Biochemist: What is the starting design, and how does it sit? The target is an Lrp/AsnC family transcriptional regulator from Chloroflexota, possibly just one domain of it.

Target sequence: MDNIDLKIIAILQENGRVSNLGIGSSIGISEGTVRRRLKHLLDNKIINIAAIPDLERMGYNASALVGIQTDPDKIESVADRLCELSEIQYVTLTTGSFDIFVWIALPTAKELGVFLREKLGLTPGIRRTETFVSLSTKKPTFSNKNGLESSKLSS

Starting 63-residue minibinder: RRLTFRERFVEVLDRFAEDEDLLVLSMDFDRPRVTFRRGGRYFALYADRRDGDKLYVEEIERR

Co-folded model of the target and the binder:
């Protein structure tokens, strides 16, 4: 990966809908070069291009970070099971007092409460949990969302 | 079939949640004890191992 690849990535982080021709014009290379470089970046999973929804604006107004301690021999199996739940936006294995942290987002506090006690509470292998309800999320993604707003692009 | 402690706790919590929103704050299936918030008040649901694992609820003052 070189400076051409980094420039392609930077442009796409600002506007994921820019064409290969547009990228090439912006950095002074051919569309064919952009196409080959972008294919390599995507095929090798160096980048992924996807829509990044704003969950709060989509009506997901109840979220929580949950620490989970599992039976020692069940960390991976519990984590894999949690990864299959659409209500869970993020699953990470950690050091410390908990083995897994998850971030959960649901439309209402009632639905969050049902999820915590019924789906999370009934998951075999979980020994302990602690729920941290999100009061305000200051930086919801690492996406270039603010860059798009500051660049005044219209799509 | 015989219910596990976690299944028993969830069954009781579902009954408490019928009239007001209930939010689980912590679950510890080893003690065993679950804490939750309901109607602006805080509670613990726990088992008494001396009494055939009978479940008890008490109001608490922590989050």
């Amino acid at each position: 990966m070189d400076n051409i690849d980094l420039k392609i990535i930077a442009i796409l982080q600002e506007n994921g809908r820019v064409s290969n021709l547009g990228i090439g014009s912006s950095i002074g290379i051919s569309e064919g070069t952009v196409r080959r470089r972008l294919k390599h970046l995507l095929d090798n999973k160096i980048i992924n291009i996807a829509a990044i929804p704003d969950l709060e604006r989509m009506g997901y107004n109840a979220s929580a970070l949950v620490g989970i301690q599992t039976d020692p021999d069940k960390i991976e199996s519990v984590a894999d099971r949690l990864c299959e739940l659409s209500e869970i936006q993020y699953v990470t294995l950690t050091t410390g007092s908990f083995d897994i942290f998850v971030w959960i987002a649901l439309p209402t506090a009632k639905e969050l409460g049902v999820f915590l006690r019924e789906k999370l509470g009934l998951t075999p292998g979980i020994r302990r949990t602690e729920t941290f309800v999100s009061l305000s999320t200051k930086k919801p993604t690492f996406s270039n969302k603010n860059g798009l707003e500051s660049s005044k692009l219209s799509s | 079939r015989r219910l596990t402690f976690r299944e028993r706790f969830v069954e009781v919590l579902d009954r408490f949640a019928e009239d007001e929103d209930l939010l689980v704050l912590s679950m510890d299936f080893d003690r065993p004890r679950v804490t939750f918030r309901r109607g602006g008040r805080y509670f613990a649901l726990y088992a008494d191992r001396r009494d055939g694992d009978k479940l008890y609820v008490e109001e608490i003052e922590r989050r």

Structural biologist: The binder's first strand pairs with a target strand, through backbone hydrogen bonds to Thr129 and Thr131. Its first helix lies against a target helix, where binder Asp14 forms a salt bridge with Arg117 and binder Arg6 hydrogen-bonds to the backbone of Gly121, Thr123 and Ile126. Every structure and outcome here is computed by a prediction model, with nothing measured in a lab.

Biochemist: The first trial changes the binder's arginine 6 to isoleucine, leucine 13 to aspartate, aspartate 14 to tryptophan and serine 26 to tyrosine. Does it bind more or less avidly?

Structural biologist: Far less avidly, the prediction says. No reliable complex emerges. Isoleucine cannot make Arg6's side-chain hydrogen bonds, and tryptophan cannot replace the salt bridge to target Arg117, but the blame can't be divided among the edits.

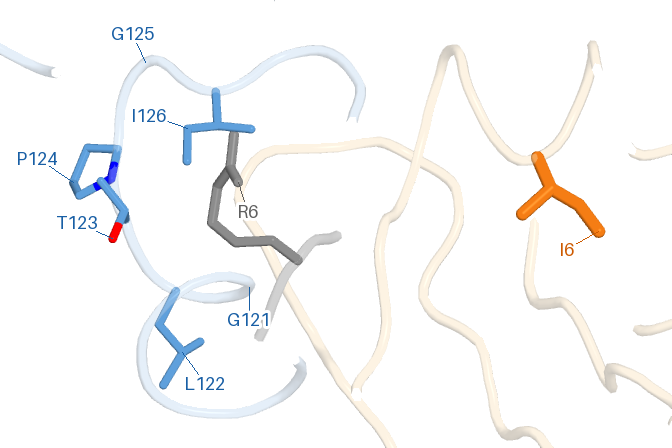
Arginine 6 to isoleucine, overlaid on the earlier pose near target Gly121 to Ile126, with the old side chain gray, the new one orange and target residues blue. Each close-up shows one of several predicted models, with close polar atoms joined by dashes; the text follows the consensus of the predictions, so the two can differ.

Biochemist: Is binding lost with valine 24 to tyrosine alone?

Structural biologist: Yes, predicted binding declines steeply. Val24 rests against target Arg117, and its backbone hydrogen-bonds to Thr131. With tyrosine the model finds no convincing placement, so I infer that the ring is too bulky to fit beside the target helix.

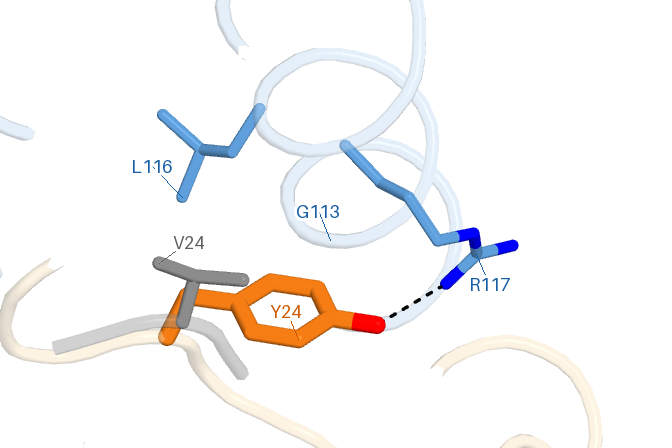
Valine 24 to tyrosine, with target Gly113, Leu116 and Arg117.

Biochemist: Do arginine 6 to leucine, leucine 13 to tyrosine, alanine 17 to glutamine and aspartate 21 to serine do anything to binding?

Structural biologist: Yes, they are predicted to weaken it greatly. The docking becomes uncertain. Leucine lacks Arg6's hydrogen-bond donors, and larger residues at 13 and 17 might crowd target Arg117. We keep the starting design.

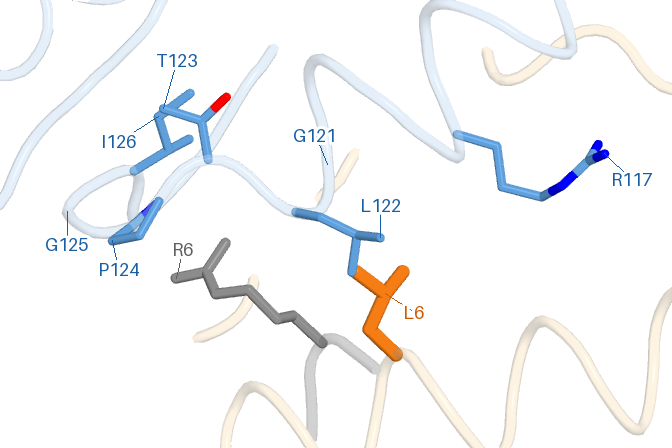
Arginine 6 to leucine, with target Arg117 and Gly121 to Ile126.

Biochemist: Quick check on valine 24 to proline: gain, loss or wash?

Structural biologist: A predicted gain, making this the best design so far. Proline keeps valine's contact with target Arg117 and adds Gly113 and Leu116. It has no backbone NH, and the hydrogen bond to Thr131 goes, but its compact ring probably fits the helix well enough to compensate. Nearby, binder Ser26 gains a hydrogen bond to target Glu130, while binder Met27 loses one to Thr129.

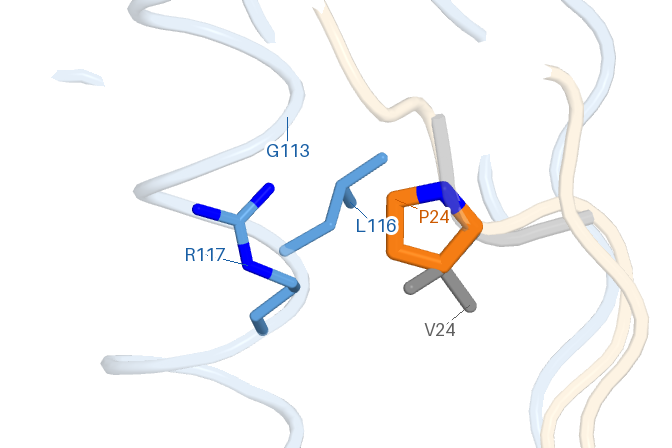
Valine 24 to proline, with target Gly113, Leu116 and Arg117.

Biochemist: I need something at least as good as that. Do phenylalanine 5 to leucine, aspartate 19 to glutamate, aspartate 21 to isoleucine and glutamate 61 to proline clear the bar?

Structural biologist: Yes, they surpass it in the prediction, and all are carried forward. Asp21 touches target Lys110, whereas Ile21 also reaches Ala109, plausibly adding nonpolar packing. The other positions make no consistent target contact, though they could still matter through the binder's fold.

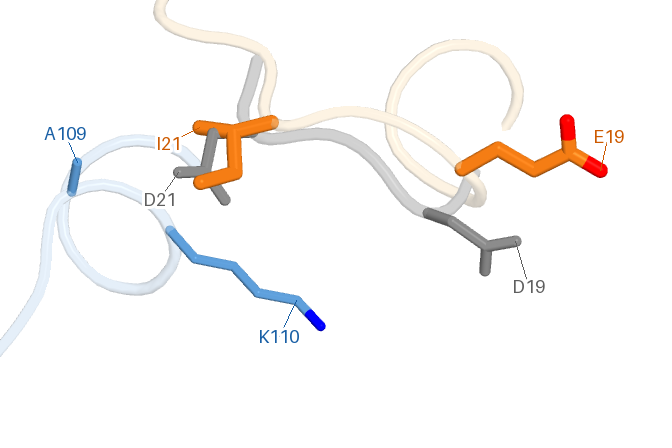
Aspartate 21 to isoleucine and aspartate 19 to glutamate, with target Ala109 and Lys110.

Biochemist: Should leucine 13 to glutamate, leucine 22 to phenylalanine, proline 24 to valine and methionine 27 to leucine count as a gain-of-binding variant?

Structural biologist: No, it loses a great deal of predicted binding. There is no trustworthy pose to inspect. It undoes the helpful proline, and a branched leucine may fit less easily where Met27 lies against target Gly121 and Thr129.

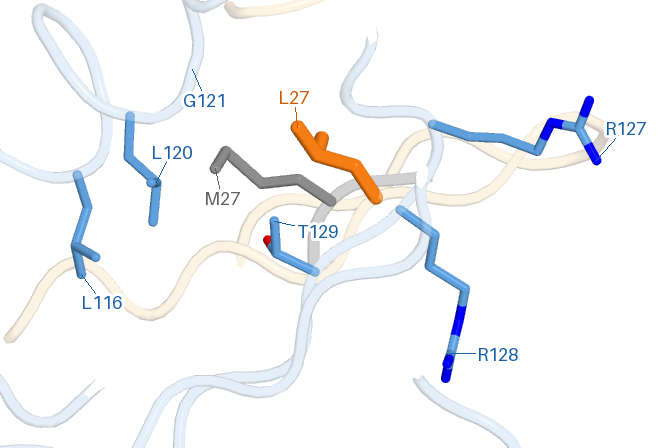
Methionine 27 to leucine, with target Leu116, Leu120, Gly121 and Arg127 to Thr129.

Biochemist: After arginine 6 to glutamine, leucine 22 to methionine, leucine 23 to glutamine and aspartate 28 to isoleucine, is binding more or less avid?

Structural biologist: Much less avid, going by the model. It can't place the binder with confidence. Glutamine is shorter than Arg6 and uncharged, and at 23 it puts a polar group where leucine meets target Leu112 and Val133. Either could hurt.

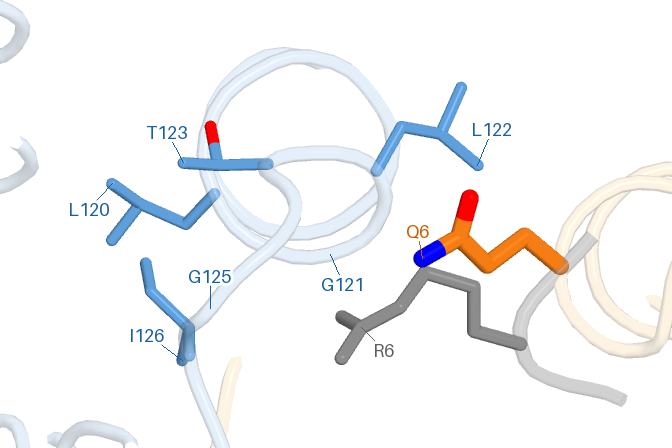
Arginine 6 to glutamine, overlaid on the earlier pose, with target Leu120 to Thr123, Gly125 and Ile126.

Biochemist: Is binding lost with phenylalanine 9 to methionine, isoleucine 21 to threonine, leucine 23 to isoleucine and arginine 50 to aspartate?

Structural biologist: No, predicted binding is gained, and this becomes the best design so far. Thr21 keeps the contacts with target Ala109 and Lys110. Ile23 stays on Leu112 and trades Val133 for Ala109. Positions 9 and 50 have no lasting target contact, while Arg6 loses its bond to target Thr123 and Pro24 loses touch with Gly113. The contacts don't really explain the gain.

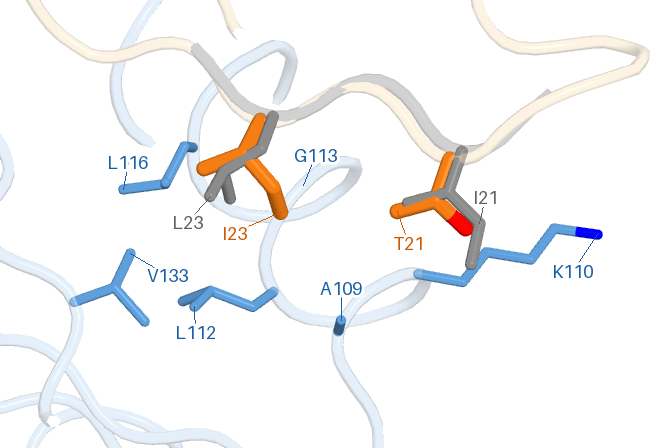
Leucine 23 to isoleucine and isoleucine 21 to threonine, with target Ala109, Lys110, Leu112, Gly113, Leu116 and Val133.

Biochemist: Do glutamate 7 to tyrosine, leucine 13 to phenylalanine, alanine 17 to leucine and methionine 27 to glutamate affect binding at all?

Structural biologist: Yes, they weaken it sharply in the prediction. No dependable arrangement appears. Glutamate may bury a charge where Met27 meets target Gly121 and Thr129, and the other edits all add bulk to the binder's helix.

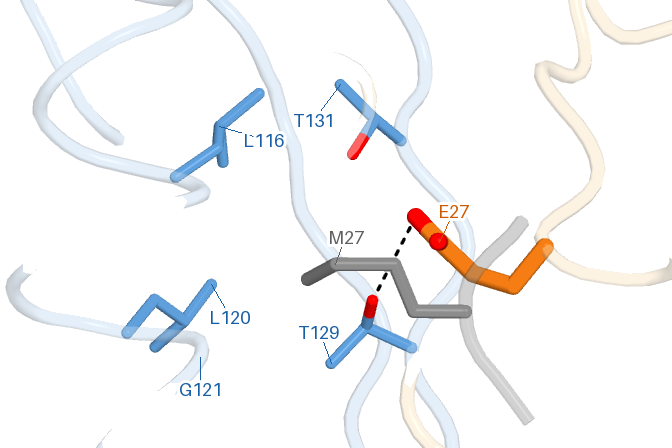
Methionine 27 to glutamate, with target Leu116, Leu120, Gly121, Thr129 and Thr131.

Biochemist: Arginine 6 to leucine, aspartate 14 to glutamate, alanine 17 to proline and leucine 25 to phenylalanine: gain, loss or wash?

Structural biologist: A large predicted loss. The binding mode is unresolved. Besides removing Arg6's hydrogen bonds, this puts proline into a helix, which may distort it, and enlarges the residue whose backbone pairs with target Thr131.

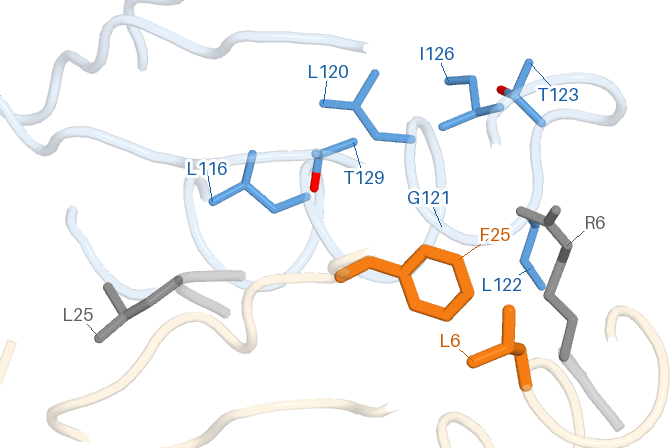
Arginine 6 to leucine and leucine 25 to phenylalanine, overlaid on the earlier pose, with target Leu116, Leu120 to Thr123, Ile126 and Thr129.

Biochemist: Do aspartate 14 to serine, isoleucine 23 to proline, serine 26 to threonine and aspartate 28 to proline at least match the best design so far?

Structural biologist: No, they are predicted to fall far short. The model settles on no clear complex. Asp14 and Asp28 form salt bridges with target Arg117 and Arg128, which neither replacement can make. Extra prolines may also disrupt the pairing strand, however well one suits position 24.

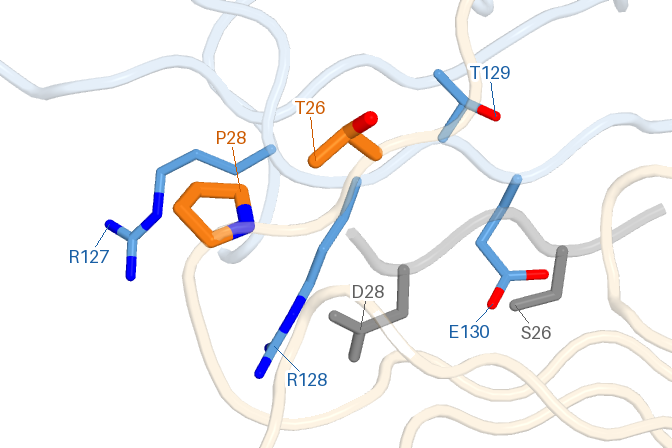
Serine 26 to threonine and aspartate 28 to proline, overlaid on the earlier pose, with target Arg127 to Glu130.

Biochemist: Should arginine 6 to tryptophan, by itself, be considered a gain-of-binding variant?

Structural biologist: No, it loses predicted binding. Tryptophan still hydrogen-bonds to the backbone of target Gly121, but gives up the bond to Ile126 and the packing against Gly121 and Leu122. Binder Phe29 picks up contacts with target Ile126 and Arg127, apparently too little to compensate.

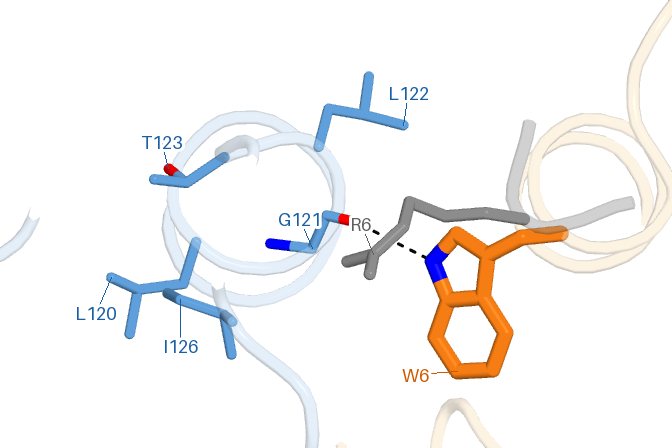
Arginine 6 to tryptophan, with target Leu120 to Thr123 and Ile126.

Biochemist: And after arginine 6 to leucine alone, more or less avid?

Structural biologist: Far less avid, as modelled. Leucine touches target Leu122 but makes no hydrogen bonds, and binder Met27 loses contact with Gly121. Arginine, then tryptophan, then leucine is also the order of their ability to donate hydrogen bonds, which suggests that the backbone carbonyls at the end of this target helix need a donor. This edit may account for much of the damage in the earlier combinations containing it.

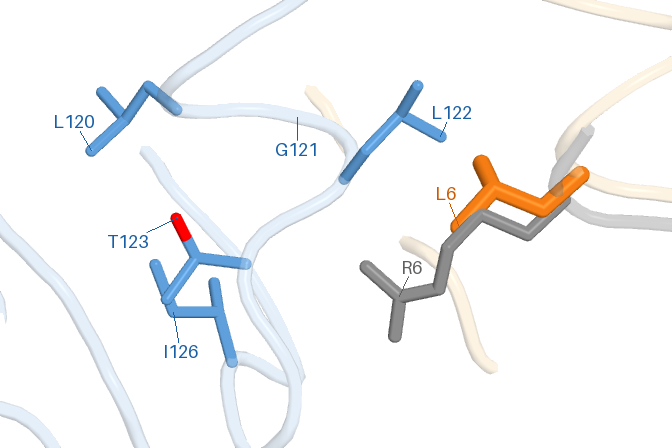
Arginine 6 to leucine, with target Leu120 to Thr123 and Ile126.

Biochemist: Is binding lost with leucine 25 to valine, serine 26 to asparagine, phenylalanine 29 to histidine and aspartate 30 to glutamate?

Structural biologist: Yes, predicted binding declines. Val25 and His29 preserve the backbone pairing, but Asn26 lacks serine's hydrogen bond to target Glu130. Glu30 loses the salt bridge to target Arg127 and comes close to the like-charged Asp71. Binder Arg6 also swaps its bond to Gly121 for one to Thr123. Those polar changes probably outweigh histidine's extra packing.

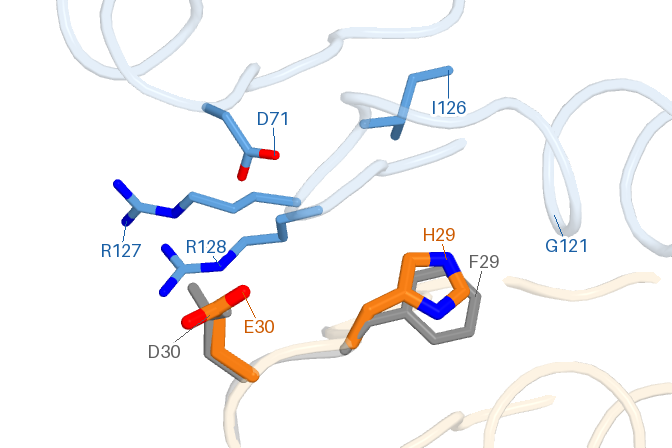
Phenylalanine 29 to histidine and aspartate 30 to glutamate, with target Asp71, Gly121 and Ile126 to Arg128.

Biochemist: Do alanine 17 to asparagine, proline 24 to isoleucine, phenylalanine 29 to leucine and aspartate 30 to glutamate do anything to binding?

Structural biologist: Yes, the model has them weakening it severely. The binder's position is too uncertain to read contacts. Isoleucine may not reproduce proline's fit against target Leu116 and Arg117, and Glu30 may again miss the salt bridge to Arg127.

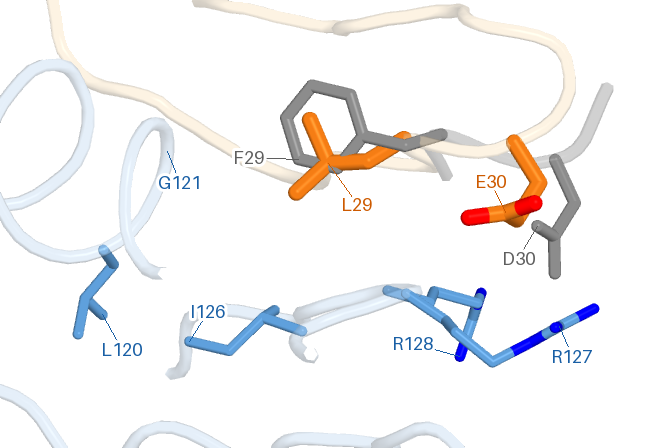
Phenylalanine 29 to leucine and aspartate 30 to glutamate, with target Leu120, Gly121 and Ile126 to Arg128.

Biochemist: Gain, loss or wash for arginine 6 to leucine, aspartate 14 to asparagine, leucine 22 to glutamine and proline 24 to aspartate?

Structural biologist: A heavy loss, by prediction. No credible docking remains. Leu6 is already costly alone, so we learn little about neutralizing Asp14 or putting a charge beside target Leu116.

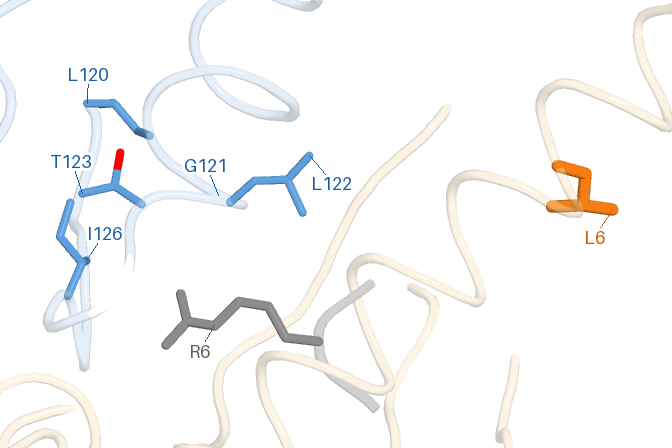
Arginine 6 to leucine, overlaid on the earlier pose, with target Leu120 to Thr123 and Ile126.

Biochemist: Do glutamate 7 to leucine, aspartate 14 to asparagine, leucine 22 to phenylalanine and phenylalanine 29 to leucine hold their own against the best design so far?

Structural biologist: No, predicted binding falls well short. Leu7 packs against target Leu122, Phe22 keeps leucine's contacts with Arg117, and Leu29 adds Ile126. But Asn14 replaces the Arg117 salt bridge with hydrogen bonds to Arg117 and Glu118. Binder Arg6 loses its bond to target Gly121, and binder Asp30 nears target Asp71. Poorer charge pairing is a plausible cause, though no edit is isolated.

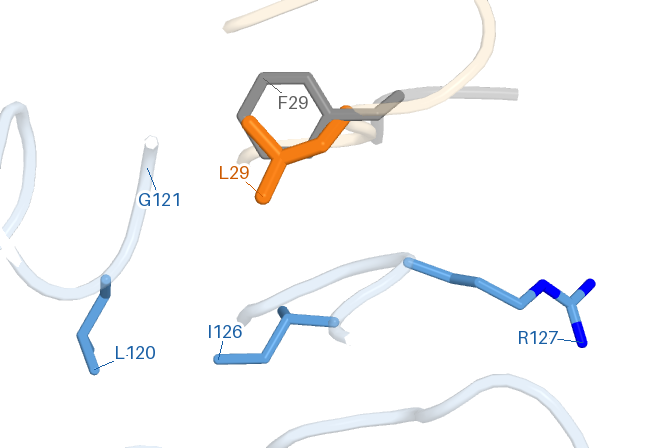
Phenylalanine 29 to leucine, with target Leu120, Gly121, Ile126 and Arg127.

Biochemist: Which design is best overall?

Structural biologist: The one from the eighth trial, with a confidently modelled interface and far better predicted binding than the start. It carries Leu5, Met9, Glu19, Thr21, Ile23, Pro24, Asp50 and Pro61.

Final sequence: RRLTLRERMVEVLDRFAEEETLIPLSMDFDRPRVTFRRGGRYFALYADRDDGDKLYVEEIPRR

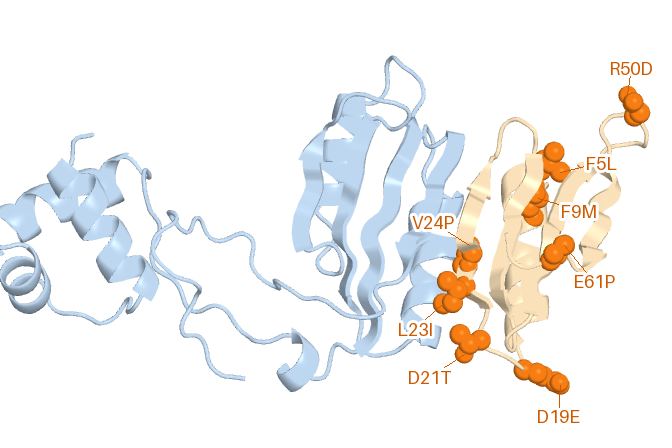
The whole final complex, with the target pale blue, the binder pale orange and side chains that differ from the start as orange spheres.

Biochemist: So what does this target want from a binder?

Structural biologist: The predictions favor arginine at binder position 6, donating hydrogen bonds to the backbone of target Gly121 and Ile126, and a compact proline at 24 against target Leu116 and Arg117. Single edits support both.

The rest is less certain, coming from contacts and combined edits. Binder positions 25, 27 and 29 pair their backbones with target Thr131, Thr129 and Arg127. Nonpolar side chains at 10, 13, 22, 23, 27 and 29 pack along the target, with threonine or isoleucine at 21 beside Ala109. Aspartates at 14, 28 and 30 meet target Arg117, Arg128 and Arg127, and Ser26 meets Glu130.

The predictions argue most directly against leucine or tryptophan at 6 and tyrosine at 24. More tentatively, avoid charge at 27, extra prolines in the helix or strand, and edits that give up those salt bridges.